Reshaping an antibody against a fungal BRCT domain-containing protein

The starting design is an antibody Fv that sits across a loop and a neighbouring helix of a BRCT domain-containing protein from Agaricales. Every structure and binding outcome here is computed, not measured.

The target, possibly a single domain of the protein: MYLHFGGYKCTPEQIHALFKARGVELVEGWYTVLANRYLSKENLKARLRSYDYEGHHCFLIVTHKTTTDDSIPSRRGVSFEENDHARSIKAEMGLQDVEFVTTAVYV

The starting design: VH: QVQLVQSGAEVKKPGASVKVSCKASGYNIGNSPLSWVRQAPGQGLEWMGWIYGRLDDTNYAQKLQGRVTMTTDTSTSTAYMELRSLRSDDTAVYYCARRFHIYGVERILWGRGTLVTVSS VL: DIQMTQSPSSVSASVGDRVTITCRASQGINNYLAWYQQKPGKAPKLLIYAASKLQSGVPSRFSGSGSGTDFTLTISSLQPEDFATYYCQQRYSISLTFGGGTKVEIK

The two are predicted to dock like this:
């Protein structure tokens, strides 16, 4: 089974700066825990996930999620586009200079 | 100049409560995790819990659940740790400690400690 | 809570000796381990974070290694100011537990 995520790709430095500007100091080892506590407290419909991109540790601010079974090629069969929800998160969090991407994880 | 200034030493009887304060200067105490750590005489460090005031999030050491309460007052930039139903083995120096970053490097800032003595 | 087992509990050493202190976690903690130095009457001082990263201002004779469950602090050539008690702390879980400590004493 594949999980597909659409959202805004950020470096650790970008994520730290974004949350610090909102009065939330993220600490090493707890970026996703603290960030997701903040997003839930602010009732923002997005979640932070860590992932590796080309050997580099990155984060994704997830606005889209779906699943596919093994009969559908996961990496070629799903592509998300920025919708009104994603644009709302983009504006609220100040992500204008951040790339929107689609990625997949086999589970 | 960033500092954590702790309240003064206290002497308590068994069964009483103690409330130790930790005042931050140079930053807002609610904007980063603040840990409380104690050390009994001649013993090792014991993590008691942490609070993140901005997030309304607290986490306590399992052995202290039900006896400890941690709070922040952002208007005075002060954190509090209250330990109830004191016993003689709660005699310790109580520290507050802040984790934060400077230019991507993680730092920790400690208060000087508050001695709490519990005796009959 | 994750238990941290630190050994030895004390070591007697001379200036110039190589000192090795170990710390074992009750479960995998990746590299989320810190080492502290504490002198009598003082708050602990952070030496090493993320298992192997030296804190600013810490002499290069201090080094950390390990990942998963087994970690080591090494002092390559002990100096008079290094006689102190050393603690490990895991930062993997939200319960930030310490090891029992290692007292480094003059021989």

Antibody residues carry H: for the heavy chain or L: for the light, and unprefixed residues belong to the target. Numbering runs sequentially along each chain, without an antibody scheme.

The target loop runs from Gly23 to Trp30. H:Asn31, H:Tyr52 and H:His101 hydrogen bond to Glu25, while H:Trp50, L:Ile94 and L:Leu96 gather around Trp30. CDR-H2 covers the helix, where H:Leu55 lies against Leu34, Arg37 and Tyr38, and its charged neighbours pair with Arg37, Lys41 and Glu42. Each step mutates the parent sequence, meaning the best design so far.

Step 1. What happens with H:Asn31Arg and H:Tyr52Trp?

Result: The pair is predicted to be harmful, so the parent stays. Both original residues hydrogen bond to the Glu25 backbone, with H:Asn31 also touching Gly23 and H:Tyr52 touching Leu34. The larger replacements may crowd the loop, but the variant has no reliable placement to inspect.

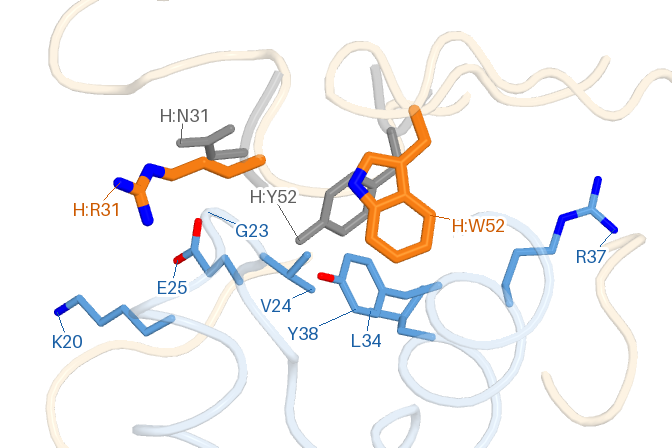
H:Asn31Arg and H:Tyr52Trp, with old side chains in gray, new ones in orange, and target residues including Gly23, Glu25 and Leu34 in blue. Only one of the repeated predictions is pictured each time, with dashes for its possible hydrogen bonds; only those that persist from model to model count as bonds in the text.

Step 2. How do H:Asn31Tyr and H:Trp50Lys fare?

Result: Computed binding goes down, and both are dropped. The model cannot settle on a binding position. Trading the broad ring that meets Trp30 for a flexible, charged lysine is a plausible cost, though the change beside Gly23 could contribute too.

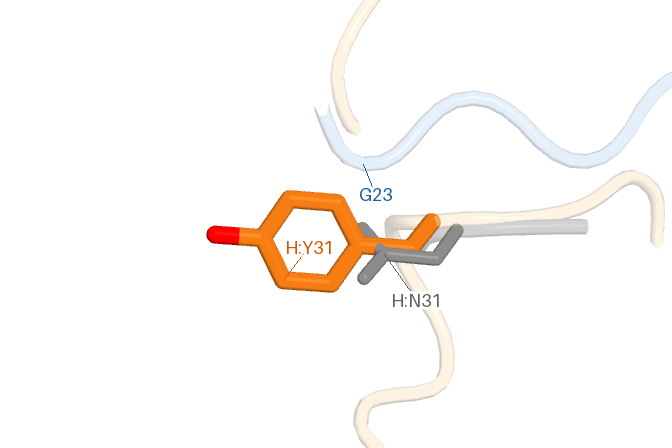
H:Asn31Tyr beside Gly23, overlaid on the parent's pose.

Step 3. What about H:Tyr52Phe with L:Tyr32Arg?

Result: This variant comes out behind in the prediction and is set aside. Phenylalanine lacks the hydroxyl that tyrosine offers the Glu25 backbone, and arginine replaces a ring lying against Glu28 and Gly29. Either loss could matter, and the modelled complex is too uncertain to say which.

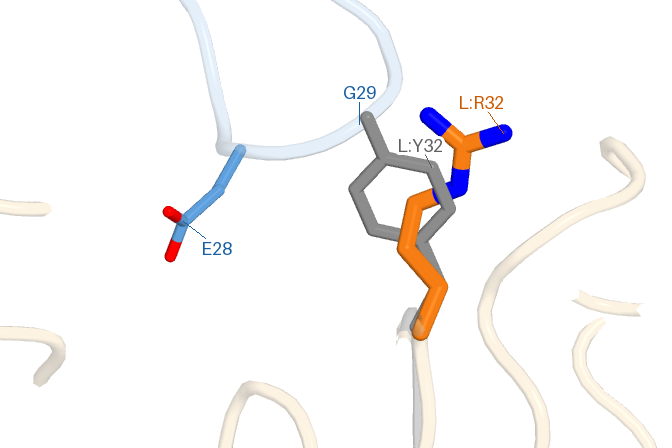
L:Tyr32Arg near Glu28 and Gly29, overlaid on the parent's pose.

Step 4. What do H:Arg54His and L:Arg91Leu do?

Result: The antibody is less likely to bind, by the model, so the parent stands. H:Arg54 reaches both the Arg22 backbone and the charge of Glu42, which a shorter, mostly neutral histidine might struggle to do. L:Arg91 bonds to Trp30 through its backbone, so leucine could in principle keep that link, but no dependable pose emerges.

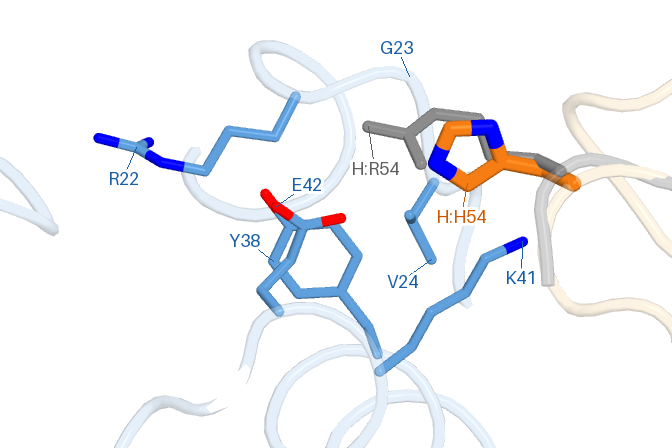
H:Arg54His with Arg22, Tyr38, Lys41 and Glu42.

Step 5. What does H:Tyr52Trp do alone?

Result: The modelled interaction gets weaker, and tyrosine stays. Although the pose is again unresolved, this mutation is evidently unfavourable without its partner from step 1. Tyrosine may have the right size to rest on Leu34 while bonding to the Glu25 backbone.

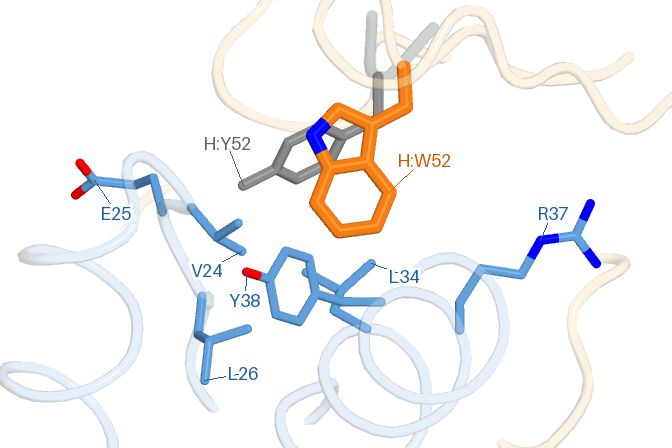
H:Tyr52Trp among Val24, Glu25, Leu34 and Arg37.

Step 6. Where do H:His101Ser and L:Arg91Tyr lead?

Result: Computed binding goes up sharply, and both enter the parent sequence. L:Tyr91 keeps the backbone hydrogen bond to Trp30 and adds packing and a hydrogen bond with Glu28. H:His101 had touched His16 and Val27 and bonded to Glu25 and Leu26, whereas serine only grazes His16, Glu25 and Leu26. H:Leu55 also loses its packing against Arg37.

Tyrosine's ring and hydroxyl may suit Glu28, and serine may ease a tight fit against the loop. Since they arrive together, neither can take the credit alone.

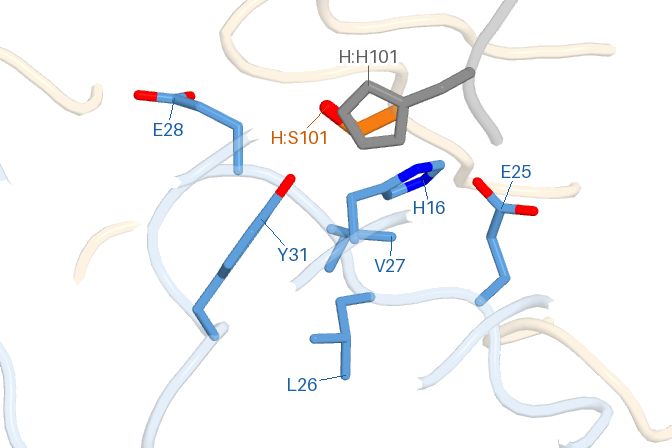
H:His101Ser with His16, Glu25, Leu26 and Val27.

Step 7. What is the effect of H:Asp57His and H:Arg99Met?

Result: They are predicted to be very harmful and are discarded. In the parent, H:Asp57 forms a salt bridge with Arg37, and H:Arg99 lies along Val27 while bonding to the Glu28 backbone. Methionine's side chain cannot donate that bond and histidine lacks the negative charge, but with no trustworthy pose these remain possible causes.

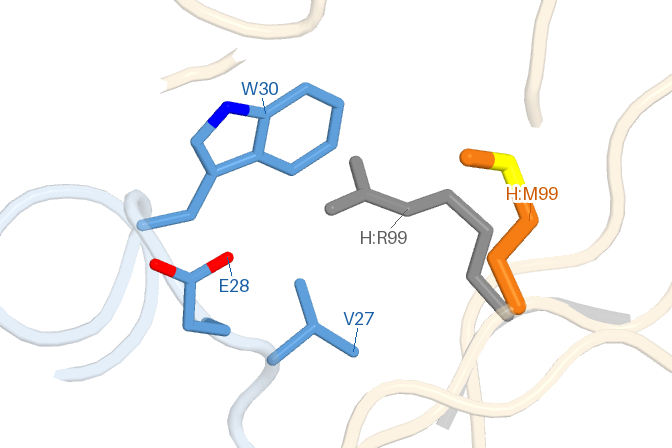
H:Arg99Met near Val27, Glu28 and Trp30, overlaid on the parent's pose.

Step 8. How does H:Gly53Ala fare?

Result: It is predicted to be harmless but brings no clear gain, so glycine stays. Neither residue makes consistent contact with the target. Nearby, H:Arg54 gains contact with Val24 and H:Asp56 with Lys41, while H:Arg54 also nears the like charge of Lys41. These effects may cancel.

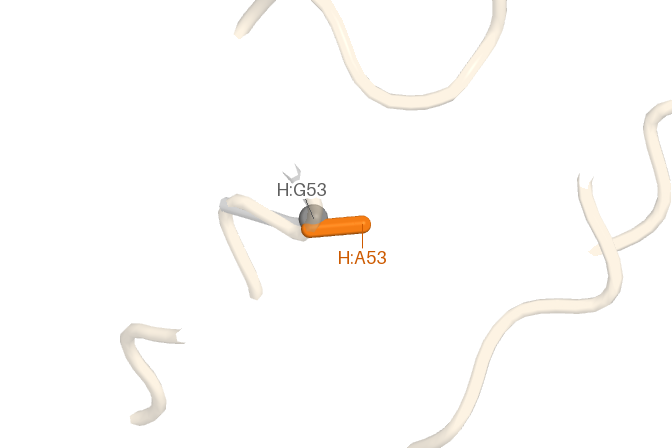
H:Gly53Ala, with no target residue close enough to draw.

Step 9. What happens when H:Tyr52Trp is paired with L:Tyr91Phe?

Result: The pair comes out behind in the prediction, and both tyrosines remain. Tryptophan touches Val24, Leu34 and Arg37 but gives up the bond to the Glu25 backbone, and H:Asn31 and H:Ser32 lose their hold on the loop. Phenylalanine rests against Trp30, without tyrosine's hydrogen bonds or Glu28 packing. Extra nonpolar contact seems a poor exchange for these polar links.

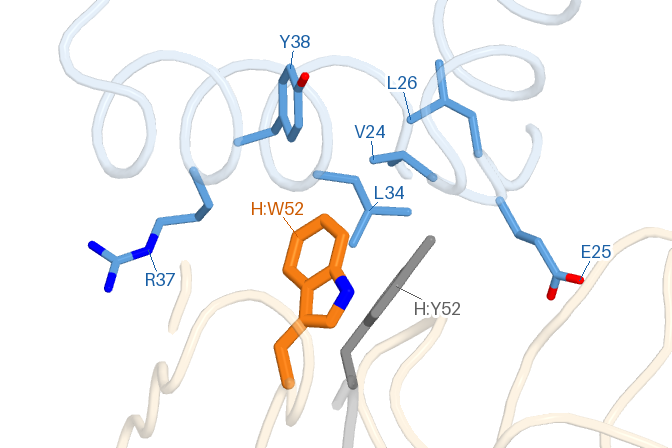
H:Tyr52Trp with Val24, Glu25, Leu34 and Arg37.

Step 10. What about H:Asn28Thr with L:Ile94Thr?

Result: The modelled interaction gets stronger, and both are carried forward. Neither H:Asn28 nor its replacement steadily touches the target, and L:Thr94 meets Trp30 as isoleucine did. Elsewhere, H:Pro33 gains contact with Trp30 and H:Leu55 regains Arg37. The interface may settle a little differently, but the mutated residues' own contacts do not explain the gain.

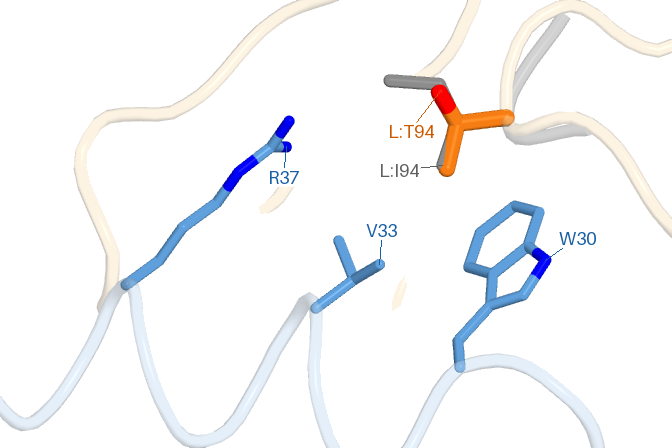
L:Ile94Thr near Trp30, Val33 and Arg37.

Step 11. What do H:Leu55Thr and L:Ala50Gly do?

Result: Computed binding falls steeply, and the parent is kept. Threonine touches Arg37, Tyr38 and Lys41 but loses leucine's contacts with Val24 and Leu34. H:Tyr52 and H:Ser101 lose hydrogen bonds to Glu25, although H:Arg98 gains a salt bridge to it. L:Gly50 merely brushes Glu28, as alanine did, so the thinner hydrophobic packing is the likelier cause, though it is not tested alone.

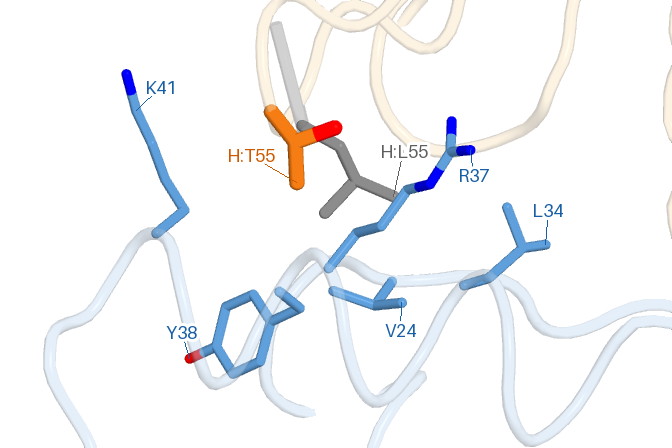
H:Leu55Thr among Val24, Leu34, Arg37, Tyr38 and Lys41.

Step 12. What is the effect of H:Asp57Met?

Result: The mutation is predicted to be helpful and joins the parent sequence. Methionine gives up the Arg37 salt bridge but still lies against that residue and now reaches Leu34. H:Arg54 meanwhile loses its Glu42 salt bridge and gains contact with Val24. Exposed charge pairs compete with water, so covering this nonpolar patch may be worth more than both bridges.

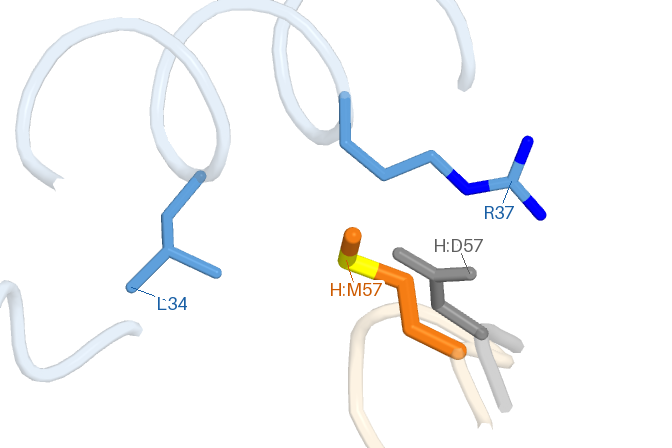
H:Asp57Met beside Leu34 and Arg37.

Step 13. How does H:Pro33Arg fare?

Result: The antibody is far less likely to bind, by the model, so proline stays. Its compact ring fits against Val27 and Trp30, whereas the arginine variant cannot be placed with confidence. A long, charged side chain probably suits that space poorly, and removing proline may also loosen CDR-H1.

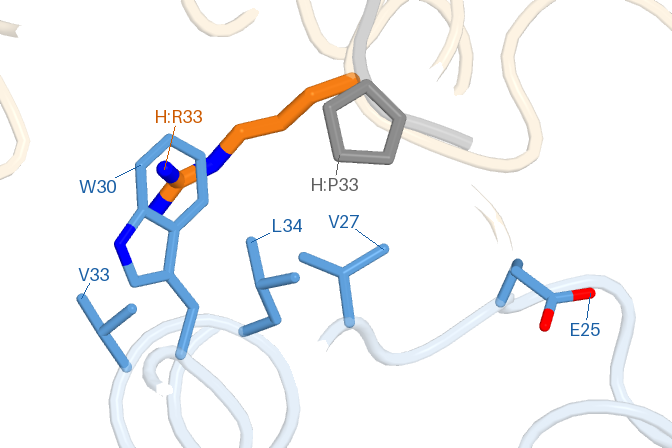
H:Pro33Arg near Val27, Trp30 and Leu34, overlaid on the parent's pose.

Step 14. What happens with H:Arg54Leu?

Result: The modelled interaction weakens, and arginine is retained. Leucine keeps the Val24 contact but loses the hydrogen bond to the Arg22 backbone, and H:Asn31 slips off Gly23. The Glu42 salt bridge is already absent in this parent, which suggests that arginine's value lies in reaching the backbone.

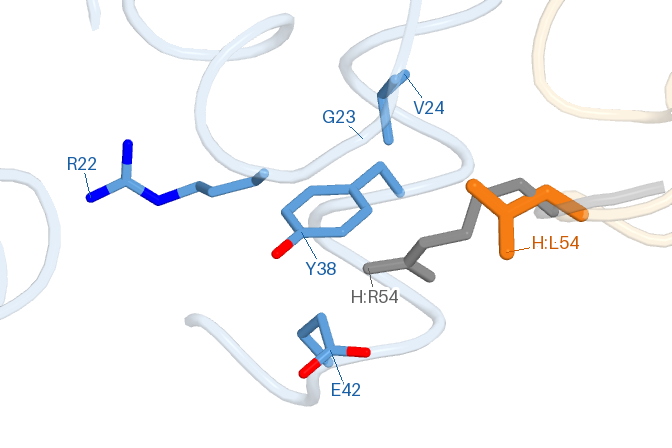
H:Arg54Leu with Arg22, Gly23, Val24 and Glu42.

Step 15. Where do H:Asn31Tyr and L:Ala50His lead?

Result: Computed binding goes down, and neither is kept. Tyrosine preserves the Gly23 contact and the backbone bond to Glu25. Histidine presses against Glu28, which alanine only skimmed, but packing is lost between L:Tyr91 and Glu28, H:Ser101 and His16, and H:Glu106 and Val27. Histidine may displace useful neighbours, though tyrosine could share the blame.

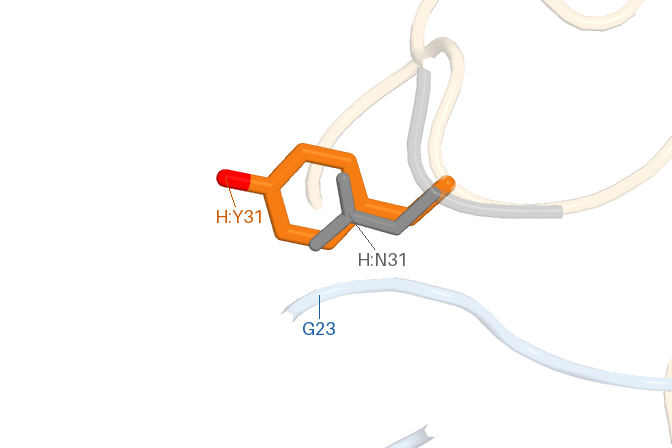
H:Asn31Tyr beside Gly23.

The best design overall comes from step 12 and carries H:Asn28Thr, H:Asp57Met, H:His101Ser, L:Arg91Tyr and L:Ile94Thr. It comes out far ahead of the start in the prediction, with a confidently modelled interface.

The final design: VH: QVQLVQSGAEVKKPGASVKVSCKASGYTIGNSPLSWVRQAPGQGLEWMGWIYGRLDMTNYAQKLQGRVTMTTDTSTSTAYMELRSLRSDDTAVYYCARRFSIYGVERILWGRGTLVTVSS VL: DIQMTQSPSSVSASVGDRVTITCRASQGINNYLAWYQQKPGKAPKLLIYAASKLQSGVPSRFSGSGSGTDFTLTISSLQPEDFATYYCQQYYSTSLTFGGGTKVEIK

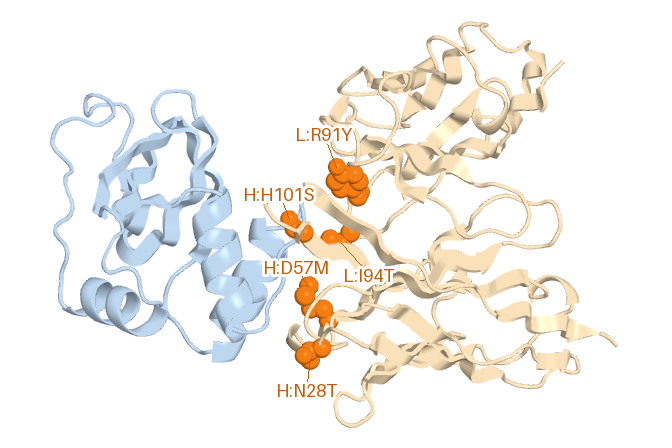
The final complex, with the target in pale blue, the antibody in pale orange and side chains that differ from the start as orange spheres.

Along the target loop, the predictions favor hydrogen bonds to the exposed backbone: H:Arg54 to Arg22, H:Asn31 and H:Tyr52 to Glu25, and H:Arg99 to Glu28. They also favor a hydroxyl-bearing ring at L:Tyr91 together with a small residue at H:Ser101. Trp30 is enclosed by uncharged side chains, namely compact H:Pro33, aromatic H:Trp50, L:Thr94 and L:Leu96. Around Leu34 and Arg37, the model prefers nonpolar side chains with enough reach, as in H:Leu55 and H:Met57, even at the cost of a salt bridge.

The single mutations argue against tryptophan in place of H:Tyr52, a long charged residue in place of H:Pro33, and a nonpolar one in place of H:Arg54. With less certainty, the pairs warn against shortening H:Leu55, removing the hydrogen-bonding groups of H:Arg99 or L:Tyr91, and putting positive charges where H:Trp50 and L:Tyr32 sit. In these predictions, added hydrophobic contact pays when the hydrogen bonds to the loop stay intact.